Mutating a minibinder against bacterial dTDP-glucose 4,6-dehydratase

The site on this bacterial dTDP-glucose 4,6-dehydratase is built largely from loops, with lysines, arginines and acidic side chains interspersed among small nonpolar patches and exposed backbone. A binder has to cover those patches while compensating the polar groups it takes out of water. All structures and binding effects described here are predictions, not measurements.

Target sequence: MKYTEIEKREISKYIAIYHEFDSYLKDKTILITGAKGLVGTGLIKWLLLQNELNGSNIHIIGSTRTPNEIPEYIERTDNIKYCKYGCEQEINVDIDYIVHAASPTGNKYHMAHPVETFRTNVDGMEKLLELSERNKNCSMIYLSSEEVYGLPTDASPAMAEDMVGAIDSLNLRSCYPLGKKASEFLCYAAAMEYGTDVKIIRPTVIQGLFQRYEEPRVVNELLRCIIEDKDLVMKSDGLTKKCMIYSLDAIAAILTVLFKGEKGNAYNATNVETFITVKDLANYLFKTFNQNLKIVFAKEKHVQSDGFLPYRALLQDNSKLEKLGWKPRASLTHIYEVDIERFSVYSHRISE

Starting binder sequence: MKITEEEFLDILDDLVDSAEDYVPPEYAKVLQNGNFNGVELYSVLLSDEENKETLKKLVKLYEEGKMAEAIEVLYDAVVKYKKEKNS

Predicted starting complex, target first:
Amino acid sequence: MKYTEIEKREISKYIAIYHEFDSYLKDKTILITGAKGLVGTGLIKWLLLQNELNGSNIHIIGSTRTPNEIPEYIERTDNIKYCKYGCEQEINVDIDYIVHAASPTGNKYHMAHPVETFRTNVDGMEKLLELSERNKNCSMIYLSSEEVYGLPTDASPAMAEDMVGAIDSLNLRSCYPLGKKASEFLCYAAAMEYGTDVKIIRPTVIQGLFQRYEEPRVVNELLRCIIEDKDLVMKSDGLTKKCMIYSLDAIAAILTVLFKGEKGNAYNATNVETFITVKDLANYLFKTFNQNLKIVFAKEKHVQSDGFLPYRALLQDNSKLEKLGWKPRASLTHIYEVDIERFSVYSHRISE
Amino acid sequence: MKITEEEFLDILDDLVDSAEDYVPPEYAKVLQNGNFNGVELYSVLLSDEENKETLKKLVKLYEEGKMAEAIEVLYDAVVKYKKEKNS
Repeated sequence: MKYTEIEKREISKYIAIYHEFDSYLKDKTILITGAKGLVGTGLIKWLLLQNELNGSNIHIIGSTRTPNEIPEYIERTDNIKYCKYGCEQEINVDIDYIVHAASPTGNKYHMAHPVETFRTNVDGMEKLLELSERNKNCSMIYLSSEEVYGLPTDASPAMAEDMVGAIDSLNLRSCYPLGKKASEFLCYAAAMEYGTDVKIIRPTVIQGLFQRYEEPRVVNELLRCIIEDKDLVMKSDGLTKKCMIYSLDAIAAILTVLFKGEKGNAYNATNVETFITVKDLANYLFKTFNQNLKIVFAKEKHVQSDGFLPYRALLQDNSKLEKLGWKPRASLTHIYEVDIERFSVYSHRISE
Repeated sequence: MKITEEEFLDILDDLVDSAEDYVPPEYAKVLQNGNFNGVELYSVLLSDEENKETLKKLVKLYEEGKMAEAIEVLYDAVVKYKKEKNS
């Protein structure tokens, strides 16, 4: 089955809302790196459904580390082919768009191999920029991250794209946000020096369609708590503040920036209405979806610190992206309604 | 239980990246400062029966989705590892 009923319903709504995208995509070839990730999967399903609904004749090239493992949802008649990530220079057709969504998470623990992780990010970006420059009229977008803003503890003012966050270069865990920043610099430098039509998007946490049930982040653990009827256990006050963005809103943001963004510019993609502490998010979701659940605040048994570091609070200002005609459309409630519906088999099959 | 190095490093990545949500910022910072070697920690956790029990407990908690408890077990293991490395 190519699309679940909920996928087809949700994607069809977004295709209709963003009908203008068809004029950019008709008869075009789009290269997507990270083709099997959350964003890559969602974008491919959007484009394939757009071909079915609108006859857009979009040609997709998905690059991946596992090009011989064709996803089950791909049919032989689909306008898609796969190639190996890192070998995109061997593509022998004209490319109109590049969506660079590949992540260095191909190395599963960044701190074990930080030098290789960083080099792979930079080398991958350099190769794709060169490919973009080789293709007349190619437009490219780089999927960066809110992590480039570092670890703010004050969300007032919200982080605008021209604000600079602190990242400690003498911390091996920084290889991820520093790699993203280095790749952003290459995008900016290529745009300024060579006129390369490349843009940058900085999403917040993406949740909803195409996310794995097993995804370990707390926003997804809350989903599993609801479905599996399990309390949330915390050894903190739960005062970290986070945003999220619905997967289809993120994909629409990527396409909006790809088509309408200014070269060399970065765009925040978030839903400011979702800005909330982990504690308040859990309470809201349990009240709404499973009133039997609670947060269990277990006592932390190690108290040898001086006892005061502020909690992280990252809020992005998305007004720059909204000026391009995009806005977040899905509430917290909608995101979790979609996820609860699509994962209902975990509840029913566990009980049976 | 036989967990591969690659599988352990995946679990370690998930727990370290999530720590700030589940434990106080002071303890999350110890895990997130990047001042321990995950491959070396894996080897230490396989070095004797006590450490192997710690590894089993960590993996079980992670697989059961008990993230706060798994992060606490990891924190204890990292602190112990750092102490023994400095002696």

The binder has 87 residues, so every residue numbered above 100 belongs to the target. Its helix 1 presents acidic side chains to target K108, R173, K242 and R312, helix 2 lies along the loop around L309, and helix 5 meets M234 and K235. Each variant is built on the reference, the best design so far, and compared with it.

1. L12W, E20H and Y22E, all in helix 1, are together predicted to be severely damaging. The variant cannot be placed reliably on the target. L12 had no persistent contact, but E20 paired with target R312, and Y22 lay against V218 and hydrogen-bonded to E221. Putting a carboxylate beside E221 while removing a salt bridge could explain the result, though the individual effects are inseparable.

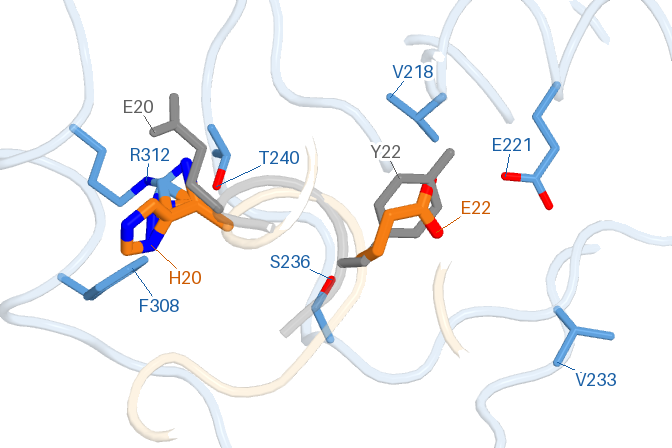
Binder mutations Y22E and E20H near target V218, E221, T240 and R312, with old side chains gray, new ones orange and target residues blue. These views use one predicted model apiece and draw its polar contacts as dashes; the discussion ignores those that don't recur across predictions.

2. The combination E26N, N33P and D76L is predicted to be tolerated, with no real gain. In helix 2, N26 gives up the hydrogen bonds to the backbone of target F308 and L309, while P33 settles against M111 and R173. L76, in helix 5, loses the links to K301 and H302. Gains may offset losses here, and the reference stays.

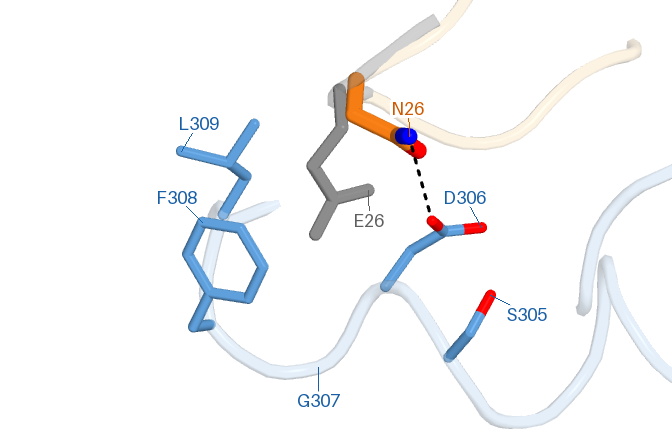
Binder mutation E26N beside the target loop from S305 to L309.

3. F36V scores about level with the reference and is not kept. This loop phenylalanine only grazes target M111, and the smaller valine makes no lasting contact, so there seems little to lose.

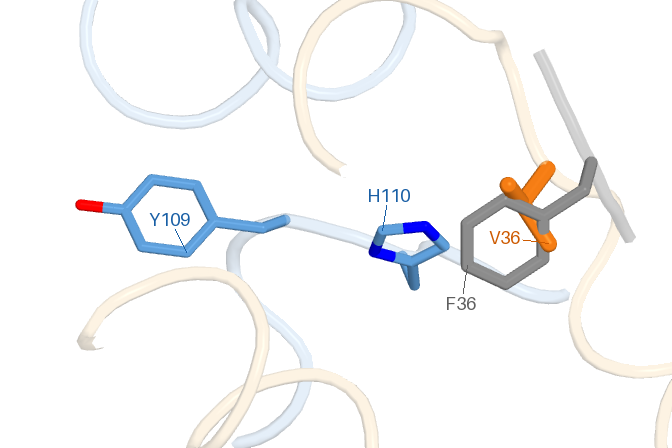
Binder mutation F36V with target Y109 and H110.

4. Q32G is expected to reduce affinity. Q32, in helix 2, rests against target R173 and makes a backbone hydrogen bond to N171, and both interactions fade with glycine. A flexible residue that favors helices poorly probably holds this backbone in place less well.

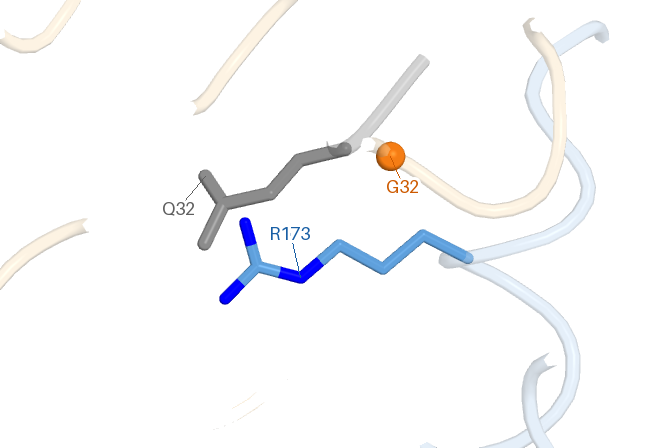
Binder mutation Q32G with target R173.

5. G65D is expected to enhance affinity. The loop glycine hardly reached target E221, whereas aspartate lies against it and forms a salt bridge with R224. The new ion pair apparently outweighs the nearby like charge of E221. This variant becomes the reference.

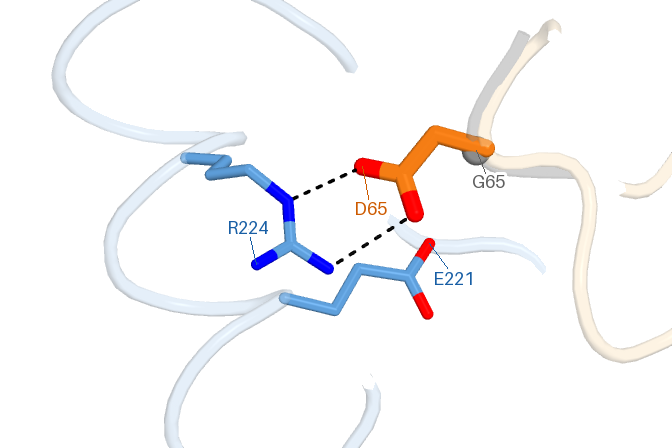
Binder mutation G65D with target E221 and R224.

6. S18K is expected to hurt badly. The helix 1 serine sits at the edge of contact with target P216 and R217, and with lysine no dependable binding arrangement emerges. A long cation may be hard to accommodate beside R217, though there are no new contacts to test that idea against.

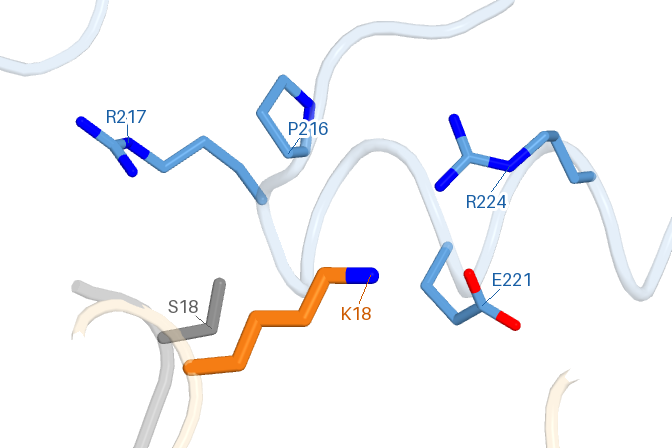
Binder mutation S18K with target P216, R217, E221 and R224.

7. E26D is predicted to be tolerated, leaving the reference unchanged. Shorter by one methylene, aspartate loses the glutamate's packing and backbone hydrogen bond at target L309. As in variant 2, that contact looks dispensable, although a new hydrogen bond from binder D21 to target T240 may compensate.

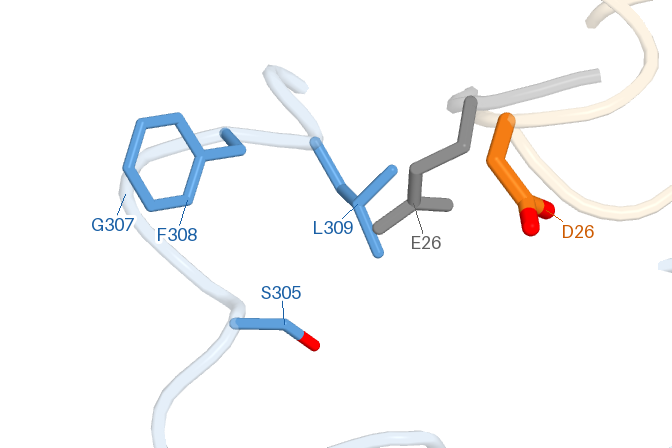
Binder mutation E26D with target S305, G307, F308 and L309.

8. With Q32N, the variant scores much the same as the reference and is set aside. Asparagine gives up the packing against target R173 but keeps the backbone hydrogen bond to N171. Read alongside Q32G, this suggests that backbone geometry matters more here than side-chain reach.

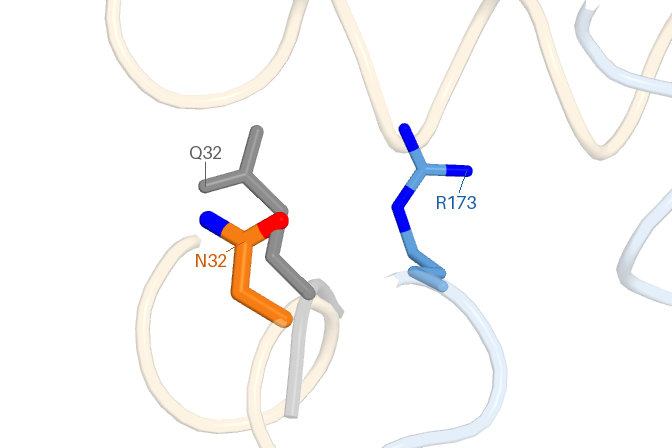
Binder mutation Q32N with target R173.

9. D17V is expected neither to help nor to hurt, and is not retained. Valine removes the salt bridge from helix 1 to target R173 and only brushes R173 and R217. Meanwhile binder M67 gains contact with P216. The lost ion pair may be worth little once the cost of desolvating it is paid.

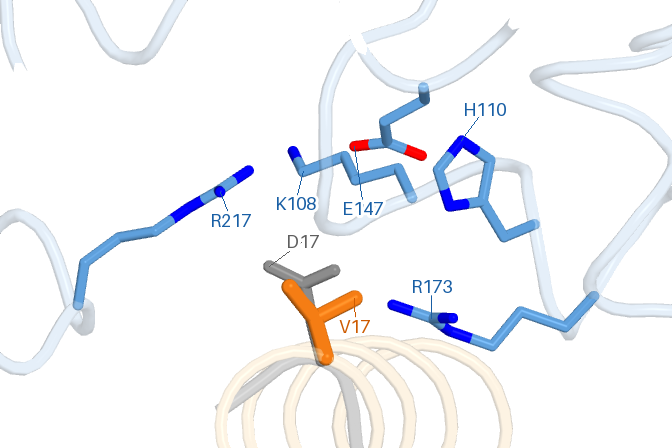
Binder mutation D17V with target R173, R217 and their neighbors.

10. S18R, P24R and N33Q together score below the reference. R18 pairs with target E215 but presses against the like-charged R217. R24, in the loop after helix 1, adds a salt bridge to D237 and a hydrogen bond to Q304, while Q33 keeps the backbone bond to N171. Given S18K, the cation at 18 is a reasonable suspect, but it is not tested alone.

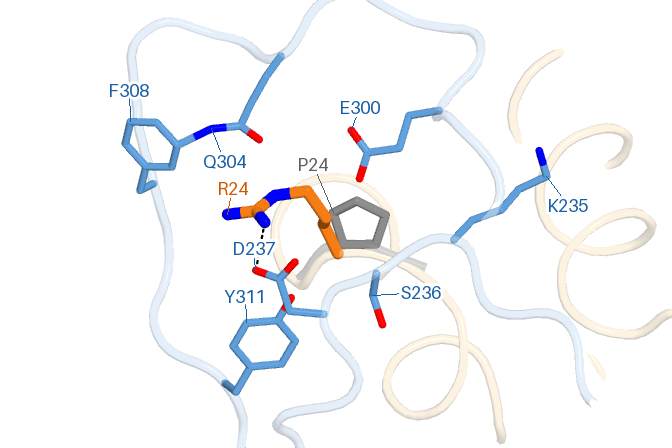
Binder mutation P24R with target S236, D237, E300 and Q304.

11. E20W, N33W and D65E are jointly expected to reduce affinity sharply, and the binder shifts on the target. W20 loses the salt bridge to target R312 and the backbone hydrogen bond to T240. W33 trades its bond to N171 for packing against M111 and R173. E65 pairs with both R224 and K230 but approaches E228. Losing E20 is a plausible cause, shared with variant 1, though neither variant isolates it.

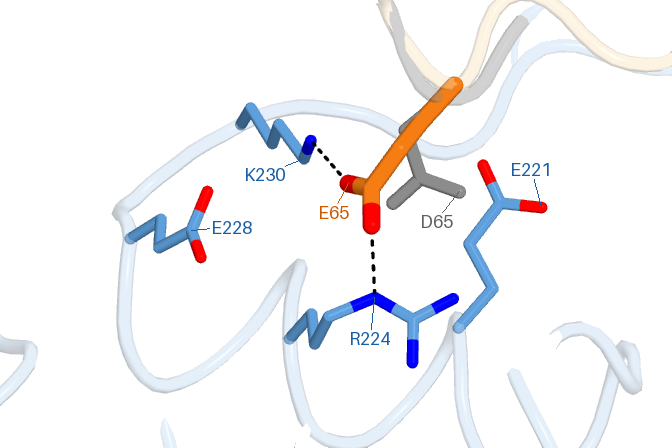
Binder mutation D65E with target E221, R224, E228 and K230.

12. P24Y is predicted to be advantageous. The loop proline touched target S236 and E300, while tyrosine spreads across K235, S236 and D237, and binder D21 regains its packing against K242. A broad, uncharged ring probably suits this stretch because it can cover a polar surface without adding charge. Y24 joins D65 in the reference.

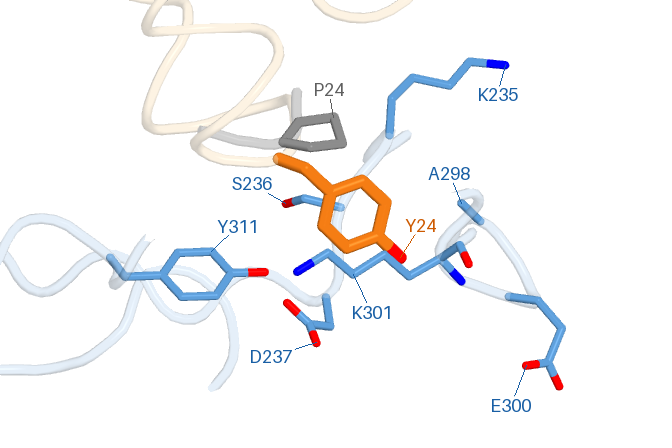
Binder mutation P24Y with target K235, S236, D237 and E300.

13. A68L scores far below the reference. Alanine in helix 5 already meets target V233 and M234. Leucine extends the contact to K235, but binder Y22 loses its backbone pairing with S236, and S18 its hydrogen bond to P216. The extra bulk seems to disturb the seating of helix 1.

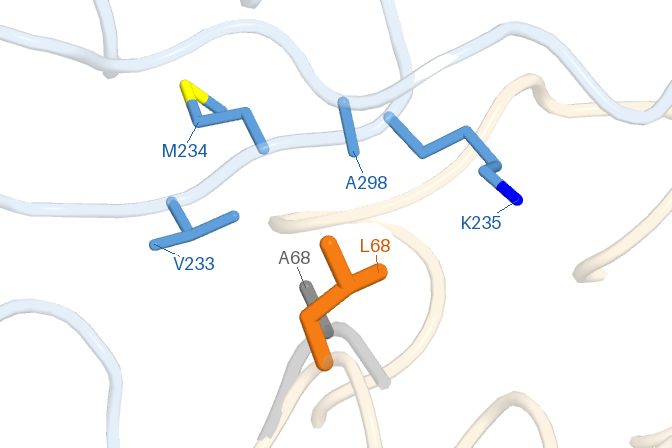
Binder mutation A68L with target V233, M234, K235 and A298.

14. S18A, Y27K and N33M are together expected to help. The contacts at these positions do not explain why: A18 loses the serine's hydrogen bond to target P216, and K27 and M33, in helix 2, only skim E300 and N171. Elsewhere, binder E20 packs against R312 and Y24 gains a hydrogen bond to the E300 backbone, so the benefit may be indirect. All three mutations are carried forward, with none individually credited.

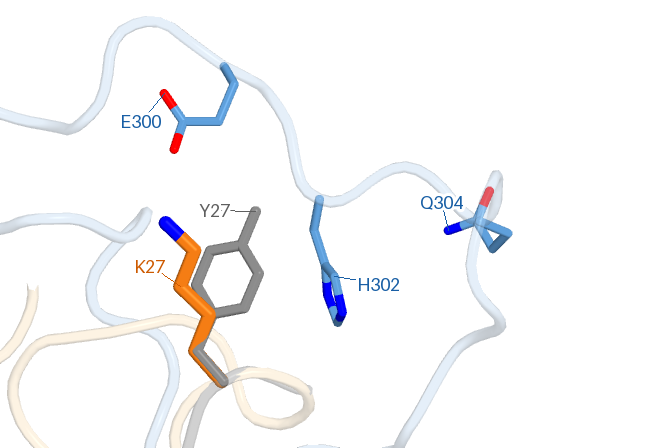
Binder mutation Y27K with target E300, H302 and Q304.

15. For V23F, the prediction is heavily damaging. The loop valine makes only glancing contact with target K235 and S236, and phenylalanine leans onto K235. Contacts then rearrange along helix 1, where L9 leaves target A112 and E20 loses its packing against R312. As at position 68, added bulk near K235 appears to disturb the wider fit.

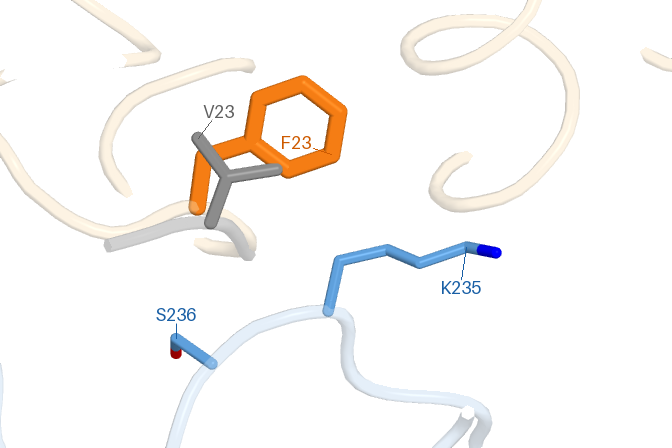
Binder mutation V23F with target K235 and S236.

16. A18T, D21A and E72H are expected to hurt greatly in combination, and no reliable complex is obtained. D21, in helix 1, lay against target V218 and paired with K242, while E72, in helix 5, paired with K235. Removing both carboxylates is a likely cause, but the branched threonine near P216 could also contribute.

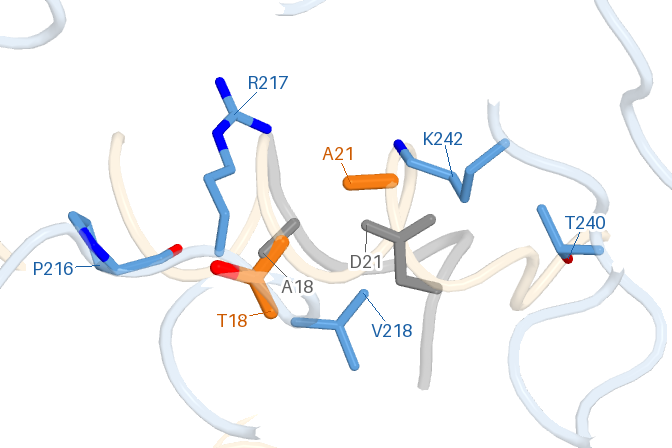
Binder mutations D21A and A18T, overlaid on the earlier design's pose, with target P216, R217, V218, T240 and K242.

17. Y24D is expected to reduce affinity substantially. In the reference, tyrosine spans target S236, D237 and E300 to H302, hydrogen-bonding to the backbone of E300 and H302. Aspartate gives all this up for a backbone hydrogen bond with K235. The lost coverage, and a negative charge near D237 and E300, probably account for the drop.

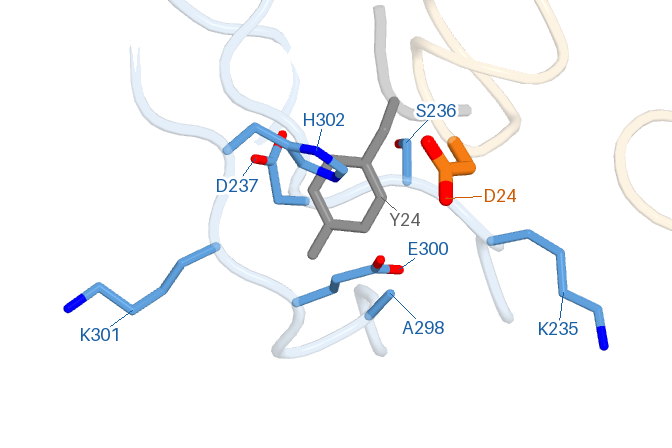
Binder mutation Y24D with target S236, D237, E300, K301 and H302.

The best design is variant 14, carrying S18A, P24Y, Y27K, N33M and G65D. It scores far above the starting binder, and its interface is modelled with confidence.

Final binder sequence: MKITEEEFLDILDDLVDAAEDYVYPEKAKVLQMGNFNGVELYSVLLSDEENKETLKKLVKLYEEDKMAEAIEVLYDAVVKYKKEKNS

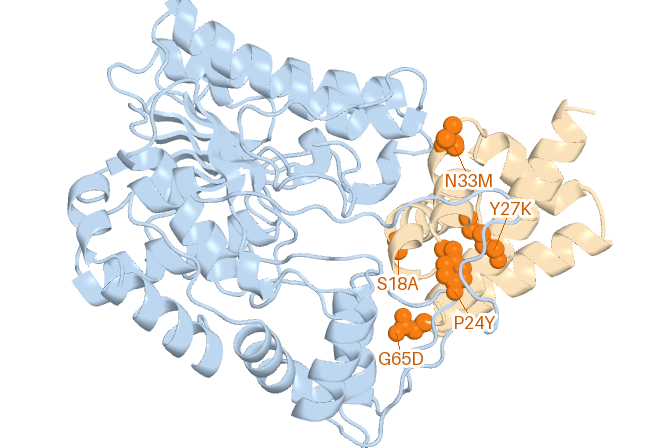
The final complex, with the target pale blue, the binder pale orange and side chains that differ from the start shown as orange spheres.

The predictions favor an interface centered on the end of helix 1 and the loop that follows. The clearest gains come from tyrosine at binder position 24, bridging the target loops around S236 and E300, and aspartate at 65, facing R224. They also favor keeping E20 against R312, D21 against K242, E72 against K235 and Y22 against V218 and E221, although these were only changed in combinations. Position 32 accepts glutamine or asparagine, both of which preserve the backbone bond to N171, while 17, 26 and 36 tolerate the substitutions tried.

Small side chains are favored at 18, 23 and 68. The changes to avoid are a long cation at 18, added bulk at 23 or 68, aspartate at 24 and glycine at 32. In these models, an extra contact is a poor trade when it disturbs the seating of helix 1.